# Mutating a minibinder against a carboxymuconolactone decarboxylase family protein

The target is a carboxymuconolactone decarboxylase family protein from Halieaceae.

Target sequence: MNWINGGTDRATTLASVPELAGTFKALYESFWTQPHIPGMTLELCRLRLAQLHNSDLEWARKDCEIGAGKREQLAGWSSCDGFTHAERACIEFTEIYAMDAQAITDDIAAAVKGHYGDAGLVALVEALGIFDGMTRLSLLWQLSAPDVAKNGGQGE

Starting minibinder: ALDHPQRLILERRQELDDSPRAGSRRGKWRKRRLLRFGRRYGRQEREKAEERGEDTSDLDEFLRELQ

Backbone model:
Amino acid sequence: MNWINGGTDRATTLASVPELAGTFKALYESFWTQPHIPGMTLELCRLRLAQLHNSDLEWARKDCEIGAGKREQLAGWSSCDGFTHAERACIEFTEIYAMDAQAITDDIAAAVKGHYGDAGLVALVEALGIFDGMTRLSLLWQLSAPDVAKNGGQGE
Amino acid sequence: ALDHPQRLILERRQELDDSPRAGSRRGKWRKRRLLRFGRRYGRQEREKAEERGEDTSDLDEFLRELQ
């Protein structure tokens, strides 16, 4: 059930408040053009958040190319060799961020800084906040789950 | 076998329980948030496994651990 009339996708729904939508669009697009952390790495983290929240919409969305086979391997990232050390550091950071951000240790943060510096770590943390928020927004408004049963605890 | 998020959730729960601040307001809030996330994630994974006809016994035990 969608709460916002005419809102069938994220961009259309956000356009109900055009002042915020314009500012948000500019911010969101800047994550993919900034030079401090690769867009492919941010996309892997975004997709991991979608998996952790079980968001079909955010999983299906493609903001940046990530390389052959990486979508299929992402859920098993910790036990395969399909990801670089830099990608692994950021994906692990992302999982802890989603579960309990205060459990991010100095070593986990330092692994990201070792690859991308202070600016890359800041870019990652800012991006994760936005990606997590957008994933939750998509779930809240059910933009991507047309066949999901809404009968929690009552059966189908 | 538990996946990486499931192992991480159990590990983090134990670390929060062992913390000197486990009884503090902040410690209690962190634990409640972690368990809420873990139960939601585990139920989602169990539902997917059930839809695929896969064994759910490890997930059932995981969810029991978080009660």
């Amino acid at each position: 059930m969608n709460w916002i009339n005419g809102g069938t996708d994220r961009a259309t729904t956000l356009a109900s408040v055009p002042e915020l939508a314009g500012t948000f669009k500019a911010l969101y697009e800047s994550f993919w053009t900034q030079p401090h952390i690769p867009g492919m790495t941010l996309e892997l983290c975004r997709l991991r958040l979608a998996q952790l929240h079980n968001s079909d919409l955010e999983w299906a969305r493609k903001d940046c190319e990530i390389g052959a086979g990486k979508r299929e391997q992402l859920a098993g990232w910790s036990s395969c060799d399909g990801f670089t050390h830099a990608e692994r550091a950021c994906i692990e950071f992302t999982e802890i961020y989603a579960m309990d951000a205060q459990a991010i240790t100095d070593d986990i943060a330092a692994a990201v800084k070792g690859h991308y510096g202070d600016a890359g770590l800041v870019a990652l943390v800012e991006a994760l906040g936005i990606f997590d928020g957008m994933t939750r927004l998509s779930l809240l408004w059910q933009l991507s789950a047309p066949d999901v049963a809404k009968n929690g605890g009552q059966g189908e | 076998a538990l996946d990486h998020p499931q192992r991480l959730i159990l590990e983090r729960r134990q670390e929060l329980d062992d913390s000197p601040r486990a009884g503090s307001r902040r410690g209690k809030w962190r634990k409640r948030r972690l368990l809420r996330f873990g139960r939601r994630y585990g139920r989602q994974e169990r539902e997917k496994a059930e839809e695929r006809g896969e064994d759910t016994s490890d997930l059932d035990e995981f969810l029991r651990e978080l009660q």

Every structure and binding outcome here is a computer prediction, and none has been measured in the lab.

## Trial 1: Ile9 to Leu

Problem: What is the predicted verdict on changing the binder's Ile9 to Leu?

Solution: Neutral, and the starting design stays. Ile9, in the binder's first helix, rests against the target's Met99, while Leu only grazes it. The two side chains are equally large and hydrophobic, which may be why the looser contact matters little.

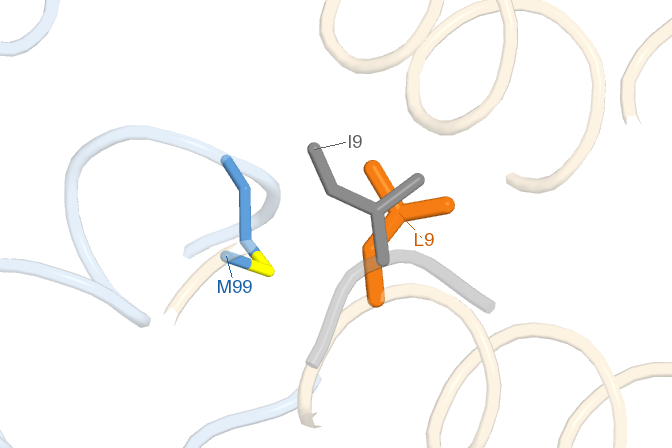
Ile9 to Leu beside the target's Met99, with the old side chain gray, the new one orange and target residues blue, as in all the close-ups. Here and below, any dashes link polar atoms that lie close in one sampled model; a bond that most other predictions lack is treated as absent in the text.

## Trial 2: Leu8 to Thr, Arg12 to Leu, Arg30 to Leu

Problem: Would the binder mutations Leu8 to Thr, Arg12 to Leu and Arg30 to Leu be worth keeping?

Solution: No, predicted binding declines sharply. In the first helix, Leu8 touches the target's Met99 and Arg12 its Ala103. Arg30, in the second helix, forms a salt bridge with the target's Asp100 and hydrogen bonds to the side chain and backbone of Gln102.

The variant cannot be placed reliably on the target. Leucine can make none of Arg30's polar interactions, a plausible cause, but the other mutations may share the blame.

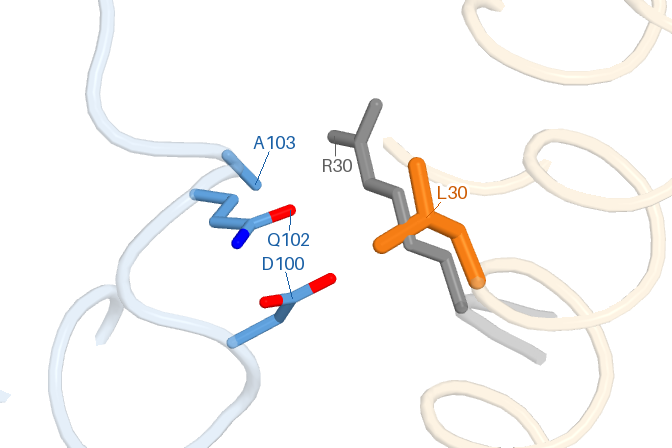
Arg30 to Leu, with the target's Asp100, Gln102 and Ala103.

## Trial 3: Phe37 to His, Tyr41 to Gln, Lys48 to Ala

Problem: Do Phe37 to His, Tyr41 to Gln and Lys48 to Ala in the binder's second helix leave predicted binding increased, decreased or unchanged?

Solution: Decreased, so they are dropped. Phe37 lies against the target's Ala98 and Met99, Tyr41 meets its Leu52, and Lys48 just reaches its Asn54. The variant's position is uncertain. More polar side chains at 37 and 41 probably suit this hydrophobic patch less well, though no mutation is isolated.

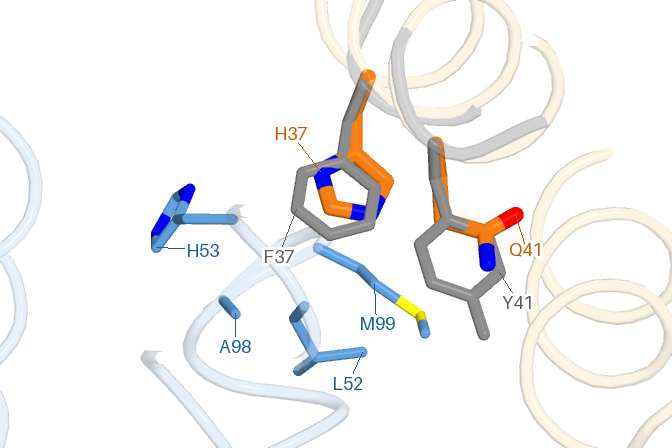
Phe37 to His and Tyr41 to Gln, overlaid on the earlier design's pose, with the target's Leu52, His53, Ala98 and Met99.

## Trial 4: Leu16 to Lys, Arg30 to Glu, Lys48 to Arg

Problem: What do Leu16 to Lys, Arg30 to Glu and Lys48 to Arg in the binder do to predicted affinity?

Solution: They reduce it greatly and are discarded. Leu16, in the first helix, only skims the target's Asp100, and Lys48 is similarly marginal at its Asn54. No dependable arrangement emerges for the variant. The likeliest culprit is Glu30, which replaces a salt bridge partner for Asp100 with a like charge, but that is an inference from a combined change.

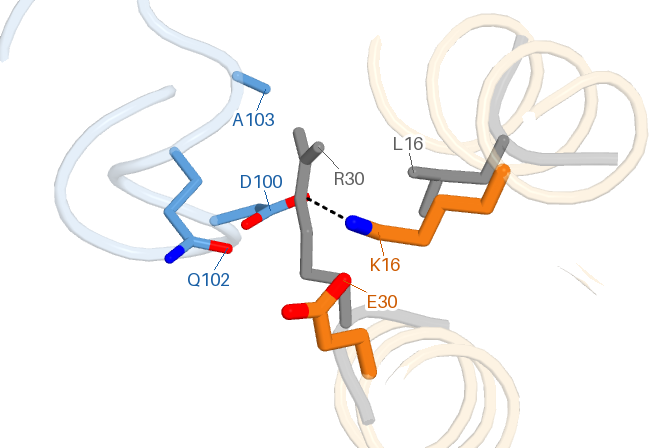
Arg30 to Glu and Leu16 to Lys, with the target's Asp100, Gln102 and Ala103.

## Trial 5: Arg40 to Lys

Problem: What is the predicted verdict on the binder's Arg40 to Lys?

Solution: Neutral, so Arg40 stays. From the second helix, either side chain only brushes the target's His53 and Leu139. Keeping a long, positive residue at such a light contact seems to change little.

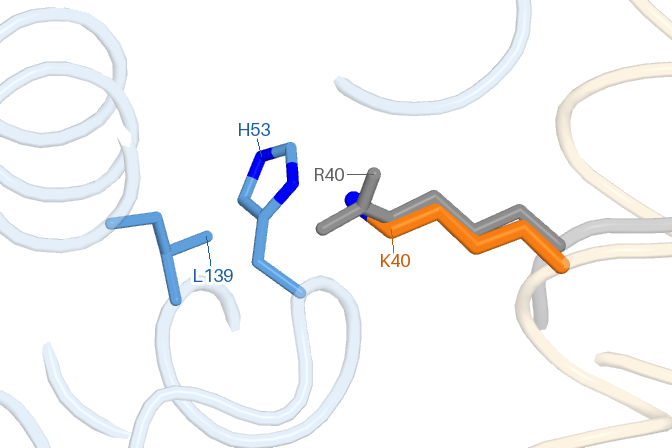
Arg40 to Lys, with the target's His53 and Leu139.

## Trial 6: Pro5 to Phe

Problem: If the binder's Pro5 to Phe were adopted, would it be worth keeping?

Solution: Yes, predicted binding improves greatly, making this the best design so far. Pro5, early in the first helix, sits against the target's Leu52, Glu95 and Met99. Phe has the same partners, but its broad ring probably fills the space among them more fully.

Nearby binder residues gain too. His4 adds a hydrogen bond to the target's Glu92, Leu8 reaches its Glu95, and Arg12 reaches its Met99, suggesting that the helix is better seated.

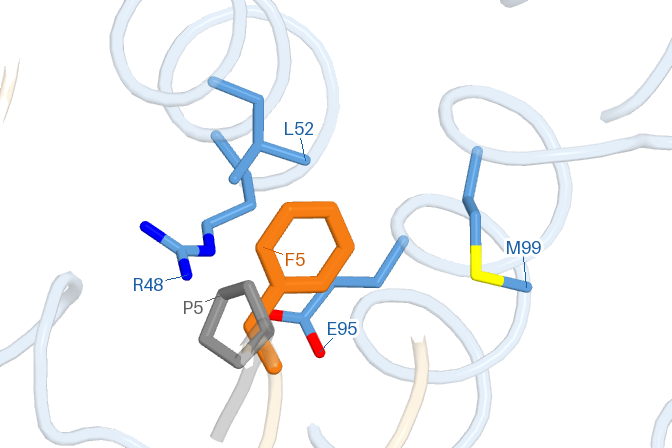
Pro5 to Phe, with the target's Arg48, Leu52, Glu95 and Met99.

## Trial 7: Tyr41 to Leu

Problem: With the binder's Tyr41 to Leu, is predicted binding increased, decreased or unchanged?

Solution: Decreased by a wide margin, so Tyr41 stays. Leu still touches the target's Leu52, as Tyr does. The losses appear in the binder's other helix, where His4 gives up its hydrogen bond to the target's Glu92 and Leu8 leaves Glu95 and Ile96. Tyrosine's size and shape may help position both helices, since a hydrophobic contact alone appears insufficient.

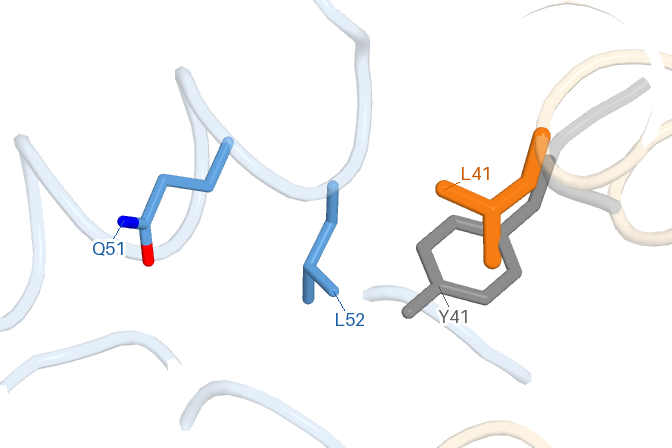
Tyr41 to Leu, with the target's Gln51 and Leu52.

## Trial 8: Phe37 to Pro

Problem: What does the binder's Phe37 to Pro do to predicted affinity?

Solution: It reduces it severely and is rejected. The ring that covers the target's Ala98 and Met99 is gone, and the prediction finds no convincing fit. Proline also lacks the backbone NH that a helix needs for hydrogen bonding, so it may distort the second helix as well.

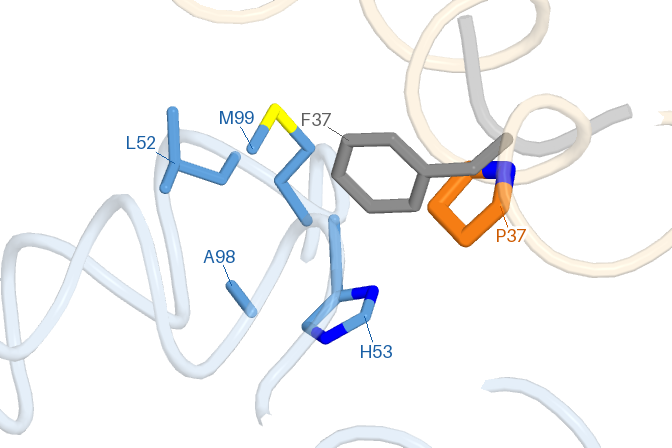
Phe37 to Pro, overlaid on the earlier design's pose, with the target's Leu52, His53, Ala98 and Met99.

## Trial 9: Leu8 to Asp, Arg12 to Tyr, Tyr41 to Gln

Problem: What is the predicted verdict on Leu8 to Asp, Arg12 to Tyr and Tyr41 to Gln in the binder?

Solution: Strongly detrimental, and none is kept. Leu8 nestles against the target's Glu95, Ile96 and Met99, whereas Asp8 brings a negative charge close to Glu95. Tyr12 still touches the target's Met99 and Ala103 but trades Arg12's salt bridge with Asp100 for a hydrogen bond. Gln41 only grazes the target's Leu52 and Asn54.

Elsewhere, the binder's Asp3 gains a salt bridge to the target's Arg48, but Asp3 and Arg33 approach like charges on the target's Glu95 and Arg136, respectively. The binder's His4 and Arg30 lose hydrogen bonds to Glu92 and Gln102, and its Phe37 leaves Ala98. Repulsion and poorer packing probably both contribute.

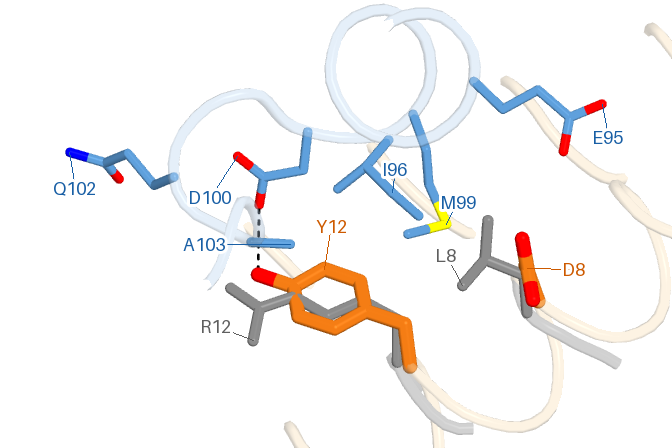
Arg12 to Tyr and Leu8 to Asp, with the target's Glu95, Ile96, Met99, Asp100, Gln102 and Ala103.

## Trial 10: Glu15 to Ala

Problem: Would the binder's Glu15 to Ala be worth keeping?

Solution: No, predicted binding declines. Neither side chain at this first-helix position makes a lasting contact with the target. Even so, the binder's His4 loses its hydrogen bond to the target's Glu92, and Leu8 slips off Glu95 and Ile96. The contacts do not explain how the effect travels that far.

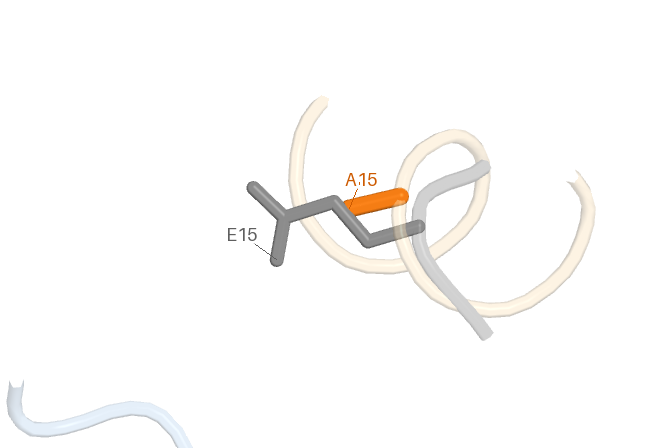
Glu15 to Ala, with no target residue close enough to draw.

## Trial 11: Phe5 to Arg, Leu8 to Glu, Arg12 to Met

Problem: Do the binder mutations Phe5 to Arg, Leu8 to Glu and Arg12 to Met leave predicted binding increased, decreased or unchanged?

Solution: Greatly decreased, so all are dropped. The original residues all touch the target's Met99, and Arg12 also pairs with its Asp100. The variant has no trustworthy placement. Putting charges on the hydrophobic contacts at 5 and 8 while removing a salt bridge offers several possible causes, which this trial cannot separate.

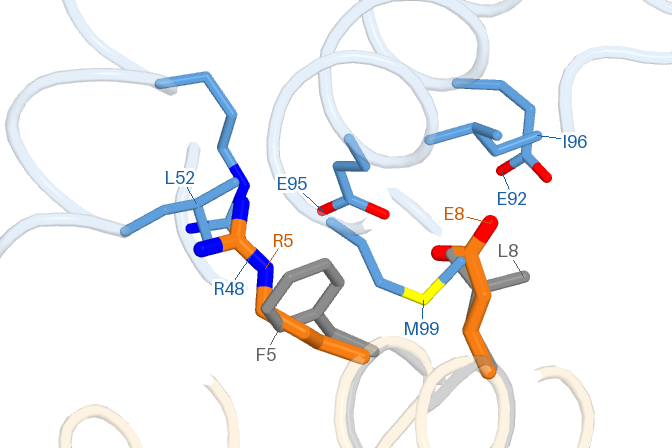
Phe5 to Arg and Leu8 to Glu, overlaid on the earlier design's pose, with the target's Arg48, Leu52, Glu92, Glu95, Ile96 and Met99.

## Trial 12: Leu8 to Ile, Leu34 to Gly, Tyr41 to Phe

Problem: What do Leu8 to Ile, Leu34 to Gly and Tyr41 to Phe in the binder do to predicted affinity?

Solution: They reduce it sharply and are set aside. Leu8 and the second helix's Leu34 both touch the target's Met99, while Tyr41 meets its Leu52. How the variant sits is unclear. Glycine removes a side chain and tends to loosen helices, but Ile's different branching or the missing tyrosine hydroxyl could also matter.

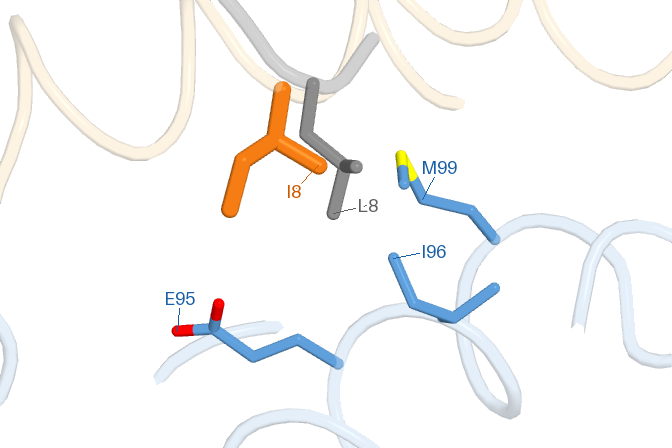
Leu8 to Ile, with the target's Glu95, Ile96 and Met99.

## Trial 13: Phe5 to Val

Problem: What is the predicted verdict on the binder's Phe5 to Val?

Solution: Strongly detrimental, so Phe5 stays. Val keeps the target's Leu52 and Met99 but no longer reaches Glu95. The binder's His4 loses its hydrogen bond to the target's Glu92, and Leu8 loses Glu95 and Ile96. With both Pro and Val trailing Phe, this site seems to reward bulk as well as hydrophobicity.

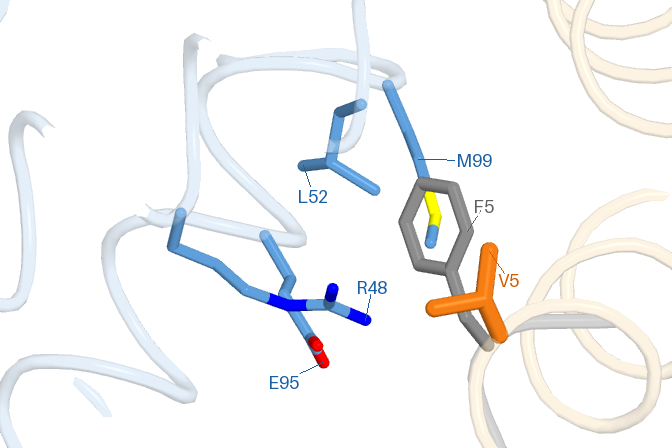
Phe5 to Val, with the target's Arg48, Leu52, Glu95 and Met99.

## Trial 14: Leu8 to Asp

Problem: Would the binder's Leu8 to Asp be worth adopting on its own?

Solution: No, predicted binding falls steeply. Leucine's contacts with the target's Glu95, Ile96 and Met99 give way to a carboxylate near that of Glu95, and the binder's His4 loses its hydrogen bond to Glu92. Lost packing and charge repulsion are the likely reasons. This mutation alone could account for a large drop like that in trial 9, although it does not clear the other mutations there.

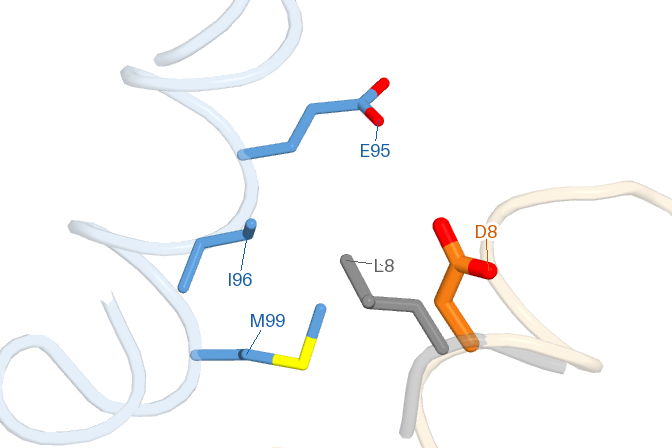
Leu8 to Asp, with the target's Glu95, Ile96 and Met99.

## Trial 15: Gln44 to Asn

Problem: With the binder's Gln44 to Asn, is predicted binding increased, decreased or unchanged?

Solution: Increased, and this becomes the best design so far. From the second helix, both amides lie against Asn54 in a target loop. Asn is one carbon shorter and may fit there more comfortably. The contacts do not explain the gain, however, since the binder's Leu8 loses touch with the target's Glu95 and its Lys48 loses a hydrogen bond to Asn54.

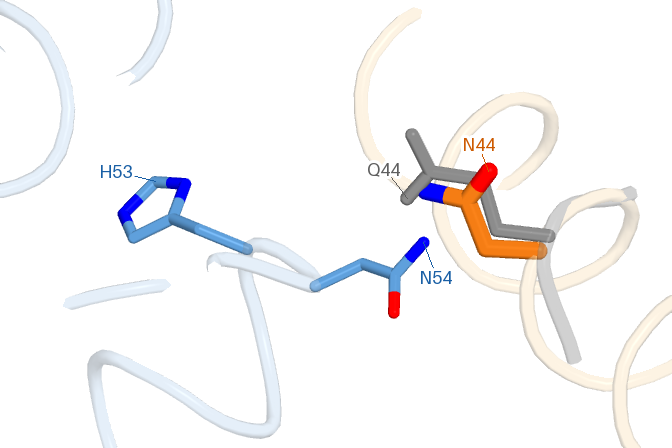
Gln44 to Asn, with the target's His53 and Asn54.

## Trial 16: Asp17 to Glu

Problem: What does the binder's Asp17 to Glu do to predicted affinity?

Solution: It leaves it about the same, and Asp17 stays. Neither residue at this first-helix position engages the target consistently, and the charge is preserved, so the extra length probably has little to act on.

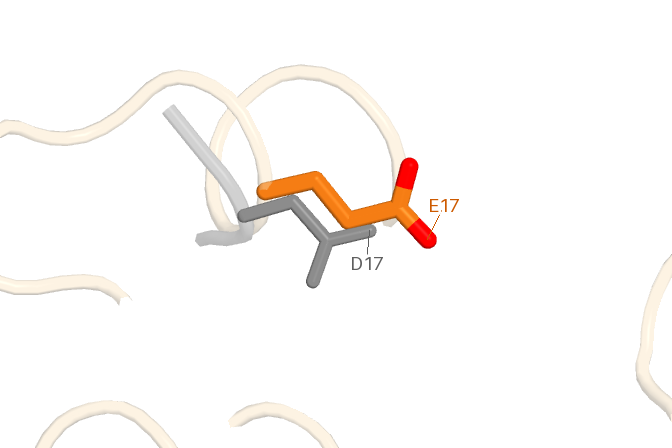
Asp17 to Glu, with no target residue near enough to show.

## Trial 17: Arg12 to Gln, Leu34 to Val, Arg52 to Ala

Problem: What is the predicted verdict on Arg12 to Gln, Leu34 to Val and Arg52 to Ala in the binder?

Solution: Beneficial, and all are carried into the best design so far. Gln12 keeps the target's Met99, gives up Ala103, and replaces the salt bridge to Asp100 with a hydrogen bond. Val34 retains Leu34's contact with Met99 and adds Asp100. The binder's position 52, in the second helix, has no stable target contact as Arg or Ala.

The binder's His4 gains a hydrogen bond to the target's Glu95, Leu8 regains Glu95, and Phe37 shifts from Met99 to the target's Leu52. Smaller side chains around Met99 may let the helices settle better, but no single mutation can take the credit.

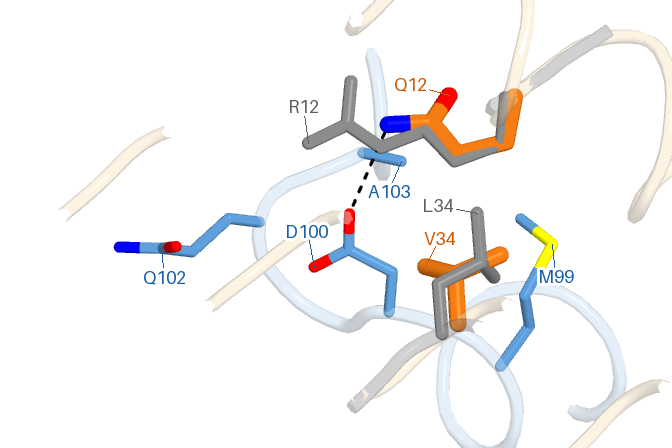
Arg12 to Gln and Leu34 to Val, with the target's Met99, Asp100, Gln102 and Ala103.

## Trial 18: Leu8 to Phe, Gln12 to Glu, Tyr41 to Lys

Problem: Would the binder mutations Leu8 to Phe, Gln12 to Glu and Tyr41 to Lys be worth keeping?

Solution: No, predicted binding declines heavily, and the variant cannot be positioned with confidence. Phe may crowd Leu8's place against the target's Glu95, Ile96 and Met99. Glu12 would turn a hydrogen bond partner of the target's Asp100 into a like charge, and Lys41 replaces the ring on its Leu52 with a charged chain. Any of these could be responsible.

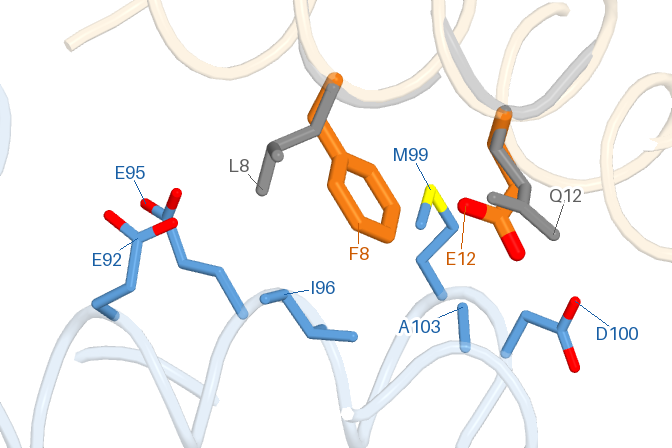
Leu8 to Phe and Gln12 to Glu, overlaid on the earlier design's pose, with the target's Glu92, Glu95, Ile96, Met99, Asp100 and Ala103.

## Trial 19: Val34 to Ala

Problem: With the binder's Val34 to Ala, is predicted binding increased, decreased or unchanged?

Solution: Essentially unchanged, so Val34 stays. Val rests on the target's Met99 and Asp100, while Ala only brushes Met99, and the binder's Arg30 loses its hydrogen bond to Gln102. Those contacts appear dispensable here, or alanine's strong preference for helices may offset their loss.

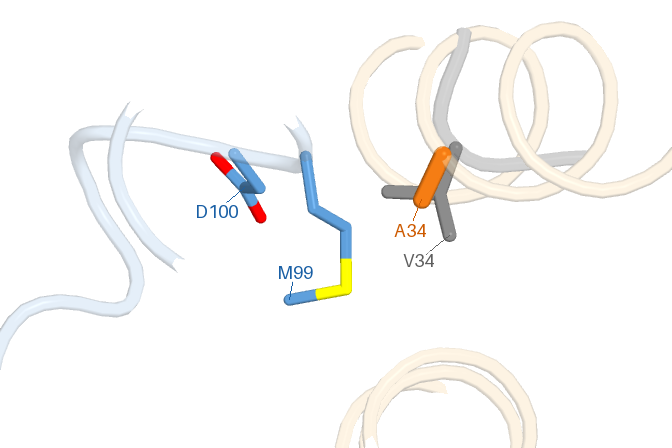
Val34 to Ala, with the target's Met99 and Asp100.

## The final design

The overall best design comes from trial 17 and carries Pro5 to Phe, Arg12 to Gln, Leu34 to Val, Gln44 to Asn and Arg52 to Ala. It is predicted to bind far better than the start, with a confidently modelled interface.

Final sequence: ALDHFQRLILEQRQELDDSPRAGSRRGKWRKRRVLRFGRRYGRNEREKAEEAGEDTSDLDEFLRELQ

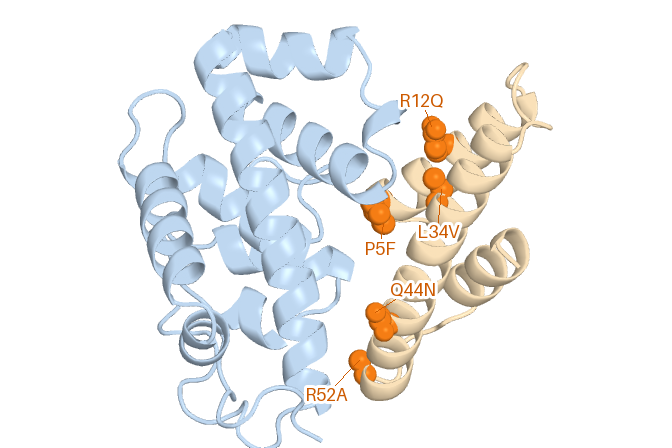
The whole final complex, with the target pale blue, the binder pale orange and the side chains that differ from the start as orange spheres.

## What this target wants from a binder

The predictions favor hydrophobic cover around the target's Met99 and Leu52. The clearest gain comes from a large aromatic ring at binder position 5. The binder's Leu8 covers the target's Glu95, Ile96 and Met99, its Phe37 meets Leu52, His53 and Ala98, and its Tyr41 also rests on Leu52. Position 9 accepts Ile or Leu, and position 34 accepts Val or Ala.

Around that core, the predictions favor polar partners. The binder's His4 hydrogen bonds to the target's Glu92 and Glu95 while touching Trp77 and Ser78. Its Gln12 and Arg30 engage the target's Asp100, with Arg30 also reaching Gln102, though neither position is tested alone. At binder position 44, Asn is preferred to Gln beside the target's Asn54.

The single mutations argue against Val at binder position 5, Asp at 8, Pro at 37 and Leu at 41. Combined mutations suggest, less firmly, keeping acidic residues at 12 and 30 away from the target's Asp100. Even residues off the interface deserve care, since the binder's Glu15 to Ala lowers predicted binding from a position with no lasting target contact.